Side chains at the interface between an antibody Fv and a head-tail adaptor protein

The target is a head-tail adaptor protein from Bacteroides, or possibly one domain of it.

Its sequence is: MRAGLLKETLIFEALTKEKTPSGAISKEYKEVFRCRAYRKKQSIITGDESAKEQFIGQMTVMLVRKYPQITYNCRVKWAECTWEIKMIEPRDNELTLTLKKLNT

The binder is an antibody Fv with a heavy chain (HC) and a light chain (LC), and it starts as: VH: QVQLVQSGAEVKKPGSSVKVSCKASGGTFSNHRFSWVRQAPGQGLEYLGYIFLIFDLDNYNEKFKGRVTITADKSTSTAYMELSSLRSEDTAVYYCARDGDKDFWIFGPLGVWGQGTMVTVSS VL: DVVMTQSPLSLPVTLGQPASISCRSSQSLEKDIGNHFLNWFQQRPGQSPRRLIYKASNRASGVPDRFSGSGSGTDFTLKISRVEAEDVGVYYCMQGLQGLATFGQGTKLEIK

The site lies mostly on the target's strands. It includes the nonpolar residues I45, M59, V61 and M87, the charged residues K40, E84, K86, E89 and R91, and loops carrying G47, D48 and Y72. Binder residues always take an HC or LC label, and numbering is sequential along each chain, with no antibody scheme applied. Every structure and outcome here is computed, not measured.

In the starting design, HC F55 in CDR-H2 lies against target I45, M59, V61 and T98, while HC Y50 and HC N59 hydrogen-bond to target E89. CDR-H3 adds nonpolar contacts, and the LC gathers around target Y72. Each design is made from, and compared with, the best one so far, which we call the reference.

Design 1 combines HC N31Y in CDR-H1 with HC F107V in CDR-H3. After these mutations, the binder is predicted to hold the target more loosely than the reference does. The tyrosine rests on target I45, which the asparagine only grazed, while the valine keeps the phenylalanine's contact with target K86 but loses M59. The pose shifts, and HC I54 and HC F55 both leave target I45. Lost nonpolar packing may outweigh the new contacts, but neither mutation can be blamed alone. Both are dropped.

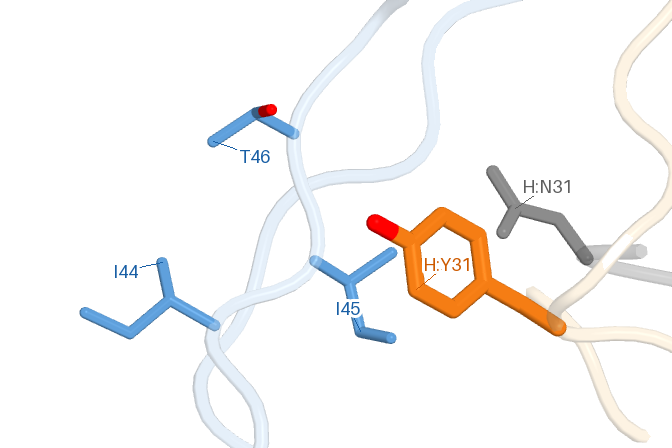
HC N31Y is shown with target I44, I45 and T46, with the old side chain gray, the new one orange and the target's residues blue. In every panel, a dashed line is a polar contact in that particular model; the text goes by what most predictions agree on, which may be fewer bonds.

Design 2 makes HC D103G in CDR-H3, which appears neutral in the predictions. The aspartate only brushes target K52 and E53, and the glycine has no lasting contact, so this side chain probably contributes little. Nearby, HC W105 loses its packing on target I45, T46 and G47 at no evident net cost. The reference is unchanged.

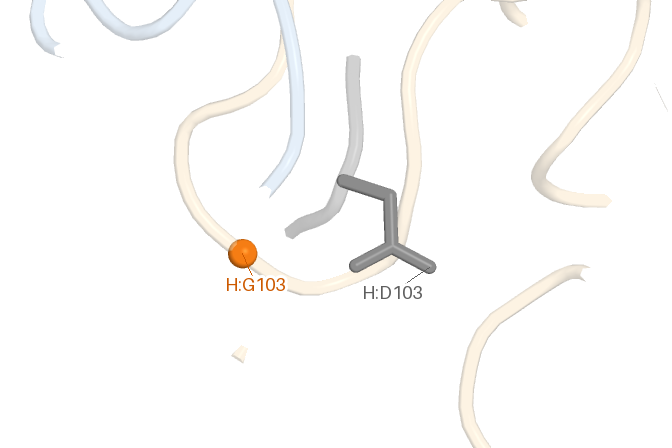
HC D103G is shown with the old binder laid onto the new pose and no target residue close enough to draw.

Design 3 pairs HC F104N with HC W105V in CDR-H3, and the computed result is an improvement on the reference. The phenylalanine hardly reaches target E53, and the asparagine has no steady partner. The tryptophan spreads over target I45, T46, G47, D48, A51 and F55, whereas the valine meets only G47. These reduced contacts do not explain the gain. Both mutations are carried forward in the new reference.

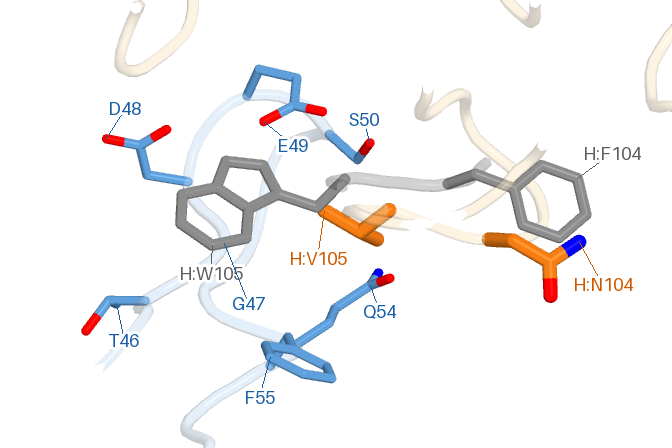
HC F104N and HC W105V are shown with target residues including T46, G47, D48 and F55.

Design 4 puts the tryptophan back with HC V105W. In a word, the prediction is neutral. Where the valine touches target G47, the ring now lies against target I45, F55, G57, M59 and K100, but HC I106 and HC F107 both lose target F55. The large side chain may be trading contacts with its neighbors. Since either residue serves here, we can infer that HC F104N accounts for most of the previous gain. The reference keeps its valine.

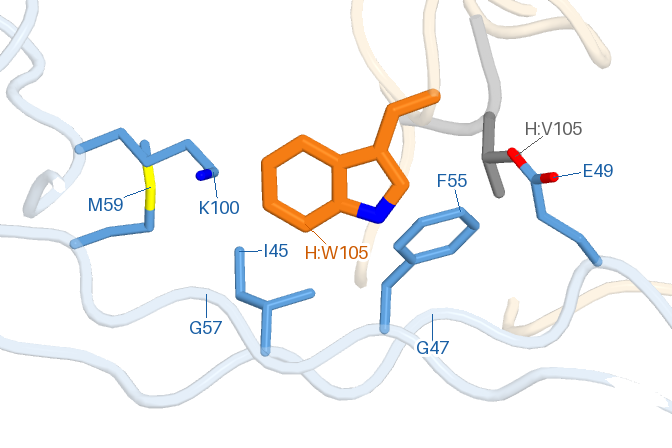
HC V105W is shown with target residues including I45, G47, F55, M59 and K100.

Design 5 is HC F107W. If this mutation is made, the binder is expected to bind far worse. The phenylalanine sits against target F55, M59 and K86, and the tryptophan retains only K86. HC N31 and HC I106 also lose target I45. Both residues are aromatic, so the likely difficulty is shape: a fused ring system may not fit where a single ring does. The phenylalanine stays.

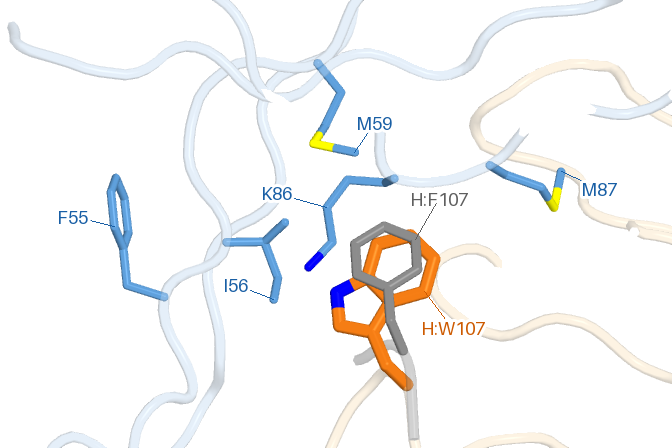
HC F107W is shown with target F55, I56, M59, K86 and M87.

Design 6 combines HC N59Q in CDR-H2 with HC F107A. Our calculations indicate that the pair strongly disfavors complex formation. They yield no reliable placement of the binder, so we cannot describe new contacts. A longer amide could disturb the hydrogen bond to target E89, and alanine lacks the ring that meets target F55, M59 and K86. Either or both could matter, and neither mutation is kept.

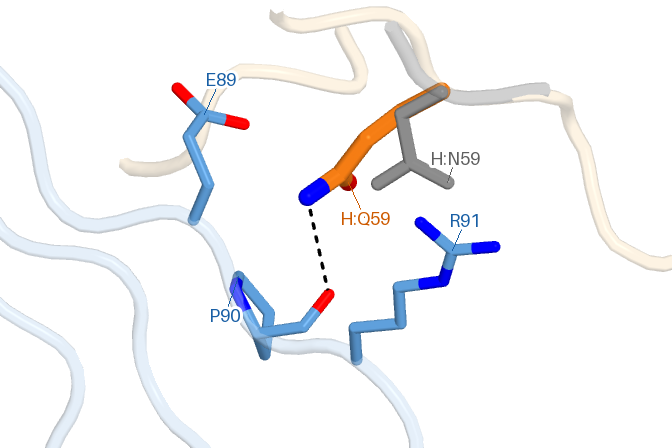
HC N59Q is shown with target E89, P90 and R91.

Design 7 makes LC F37I in CDR-L1. After this mutation, the modelled binder holds the target more loosely than the reference does. Both side chains lie against target Y72, so no lost partner accounts for the result. A flat aromatic ring plausibly matches the tyrosine better than a branched aliphatic group does. The reference stands.

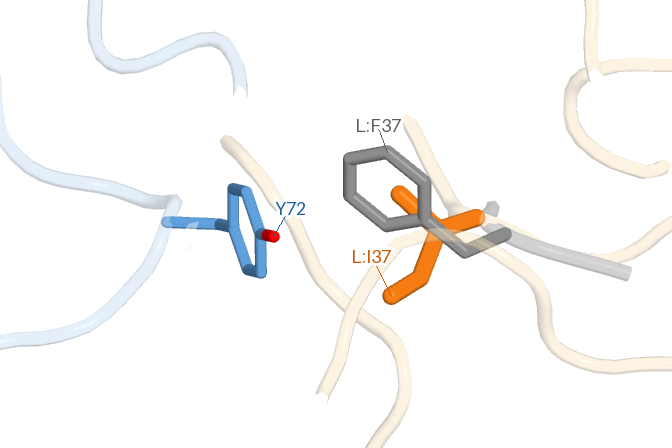
LC F37I is shown with target Y72.

Design 8 makes HC T28K in CDR-H1, which appears to leave predicted binding about the same. The threonine only skims target D48. The longer lysine reaches target T46 and G47 and hydrogen-bonds to T46, including its backbone, while HC F107 loses target F55. That loss, or the cost of ordering a flexible side chain and stripping away its water, may cancel the new bonds. The mutation is not kept.

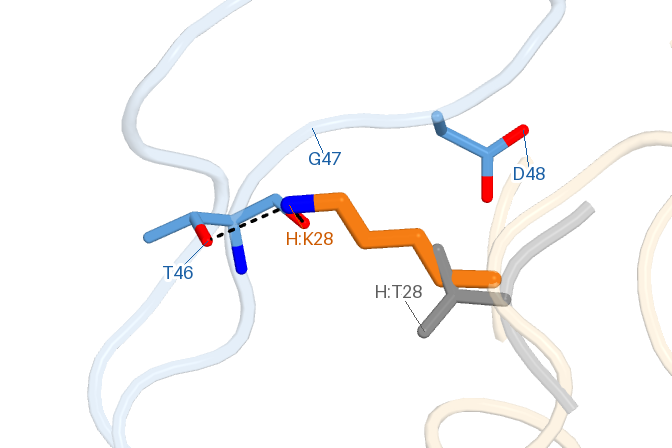
HC T28K is shown with target T46, G47 and D48.

Design 9 is LC L100W in CDR-L3, a predicted improvement on the reference. The leucine has only a glancing contact with target E89, and the tryptophan has no steady target contact. The gains turn up in CDR-H2: HC Y50 hydrogen-bonds to target R91, HC D56 forms a salt bridge with target K40, and HC L57 leans on that same lysine. Some contacts go, including HC F52 on target M87. The tryptophan may act indirectly, perhaps by adjusting how the two chains sit together. This design becomes the reference.

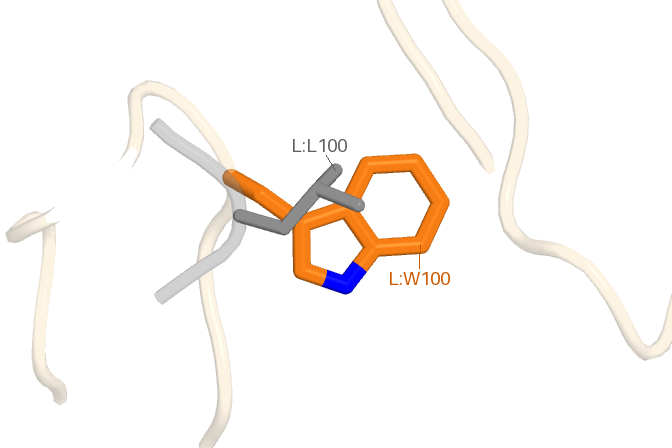
LC L100W is shown with no target residue close enough to draw.

Design 10 makes LC L97T, also in CDR-L3. Summed up in a word, its computed effect is neutral. The threonine gives up the leucine's packing on target Y72 but keeps the hydrogen bond from its own backbone to that residue. LC K31 also loses a hydrogen bond to the backbone of target I85. The main chain may matter more than the side chain at this position. The reference retains leucine.

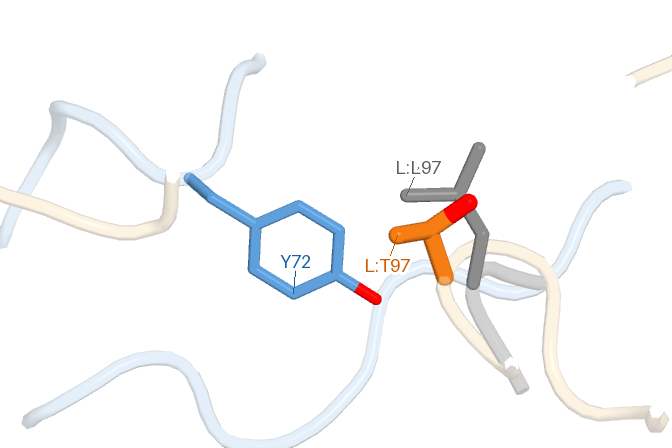
LC L97T is shown with target Y72.

Design 11 is HC L57Y in CDR-H2. With this mutation, the binder is expected to bind much worse. The leucine nestles against target K40, V61 and T96. The tyrosine keeps target T96 but otherwise lies on E89 and R91, with a hydrogen bond to the E89 backbone. Despite some gains elsewhere, HC Y50 loses target R91, HC F55 loses target I45, and HC D56 loses its salt bridge to target K40. The ring seems a poor fit for the space that leucine fills, and the mutation is dropped.

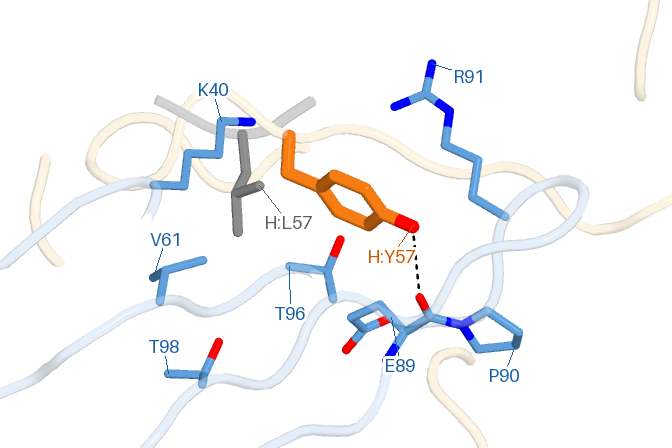
HC L57Y is shown with target residues including K40, V61, E89, R91 and T96.

Design 12 pairs HC V105K with LC G99I in CDR-L3. The calculations indicate that together they greatly disfavor the complex. The lysine, like the valine in this reference, scarcely meets the target. The isoleucine presses on target E89, which the glycine only brushed. The pose shifts, CDR-H2 loses contacts with target K40 and R91, and LC D32 comes close to target E84, another negative charge. Added bulk in place of glycine could be responsible, but we cannot separate the two mutations. Neither is kept.

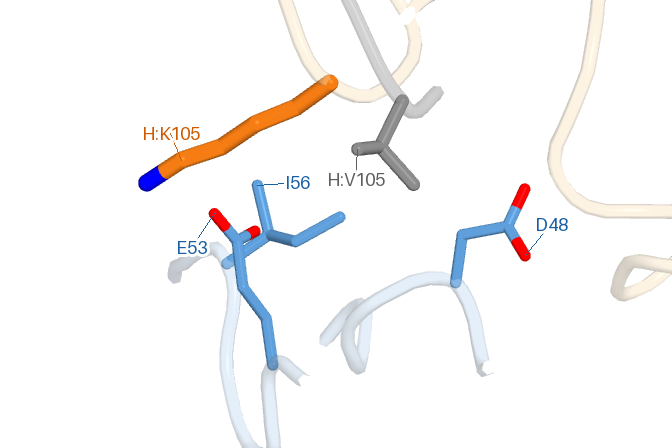
HC V105K is shown with target D48, E53 and I56.

Design 13 makes HC Y50H in CDR-H2. After this change, the predicted hold on the target is looser than the reference's. The tyrosine hydrogen-bonds to target E89 and R91 and also rests against E89, while the histidine keeps only the hydrogen bond to E89. The shorter side chain probably cannot span both partners, and new salt bridges to target K41 and R91 do not appear to compensate. The tyrosine stays.

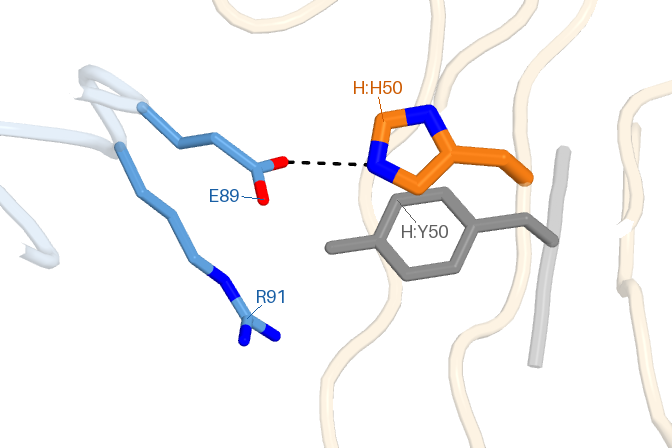
HC Y50H is shown with target E89 and R91.

Design 14 is HC L57N, and the prediction, in brief, is far worse. The asparagine abandons the leucine's packing on target K40, V61 and T96 and hydrogen-bonds to target E89. Meanwhile HC N59 loses its own bond to that glutamate, and HC Y50 no longer rests on it. Both a large and a small replacement thus leave target K40 and V61 for E89, which suggests that the position needs a nonpolar side chain of leucine's shape. The reference is unchanged.

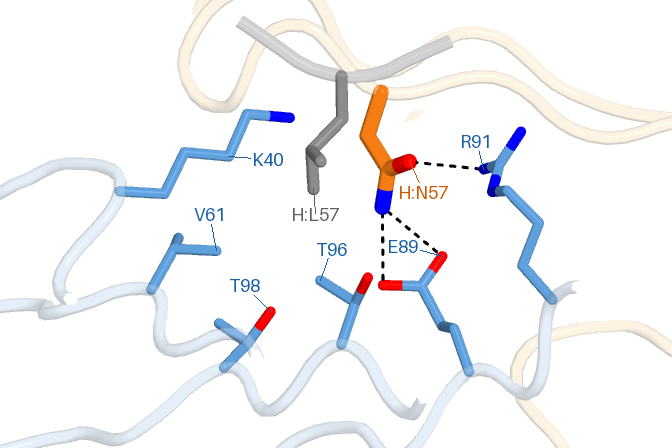
HC L57N is shown with target K40, V61, E89, R91, T96 and T98.

Design 15 is HC H32R in CDR-H1. If this mutation is made, the binder is predicted to bind better. The histidine hydrogen-bonds to target D48, whereas the arginine bonds to the backbone of target T46, a role that suits a long hydrogen-bond donor. The pose shifts, and the backbones of HC I54 and HC F55 gain hydrogen bonds to target K41 and K40, respectively. Some packing is lost, as is the salt bridge from HC D56 to target K40, so the benefit may come from the reseating as a whole. This design becomes the reference.

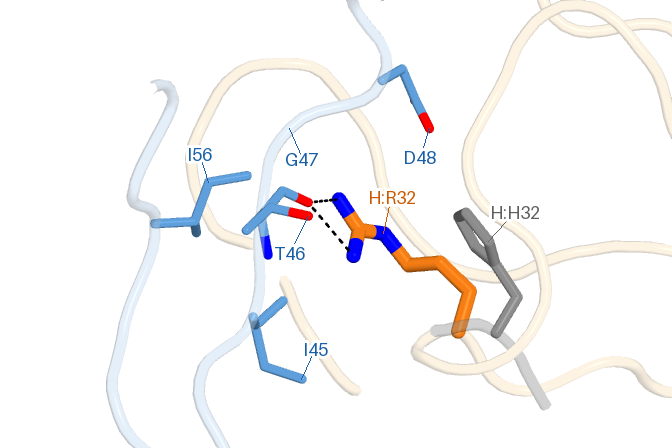
HC H32R is shown with target I45, T46, G47, D48 and I56.

The best design overall is design 15, which carries HC H32R, HC F104N, HC W105V and LC L100W. It is predicted to bind far better than the start, and its interface is modelled with confidence.

Its sequence is: VH: QVQLVQSGAEVKKPGSSVKVSCKASGGTFSNRRFSWVRQAPGQGLEYLGYIFLIFDLDNYNEKFKGRVTITADKSTSTAYMELSSLRSEDTAVYYCARDGDKDNVIFGPLGVWGQGTMVTVSS VL: DVVMTQSPLSLPVTLGQPASISCRSSQSLEKDIGNHFLNWFQQRPGQSPRRLIYKASNRASGVPDRFSGSGSGTDFTLKISRVEAEDVGVYYCMQGLQGWATFGQGTKLEIK

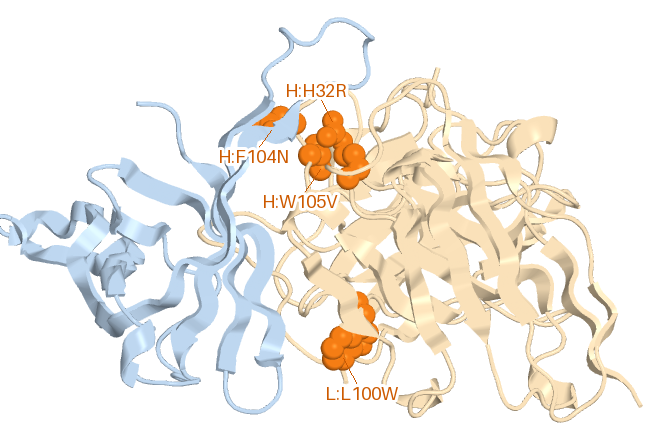
The whole final complex is shown with the target pale blue, the binder pale orange and the side chains that differ from the start as orange spheres.

For this target, the predictions favor well-fitted nonpolar side chains on the strands: leucine at HC 57 against target V61, and phenylalanine at HC 107 against target K86, M87 and T98. HC F55 and HC I106 cover target I45 and M59, though neither is varied here. Target E89 and R91 are better served by tyrosine than by histidine at HC 50, with HC N59 alongside, and target Y72 is better served by phenylalanine than by isoleucine at LC 37. The predictions also favor arginine at HC 32 reaching the target backbone, together with tryptophan at LC 100 and probably asparagine at HC 104, both apparently acting indirectly.

There is some latitude at HC 28, HC 103 and LC 97, and between valine and tryptophan at HC 105. The predictions argue against changing the size of the ring at HC 107, putting a bulky or polar residue at HC 57, and accepting a new hydrogen bond at the price of well-fitted packing.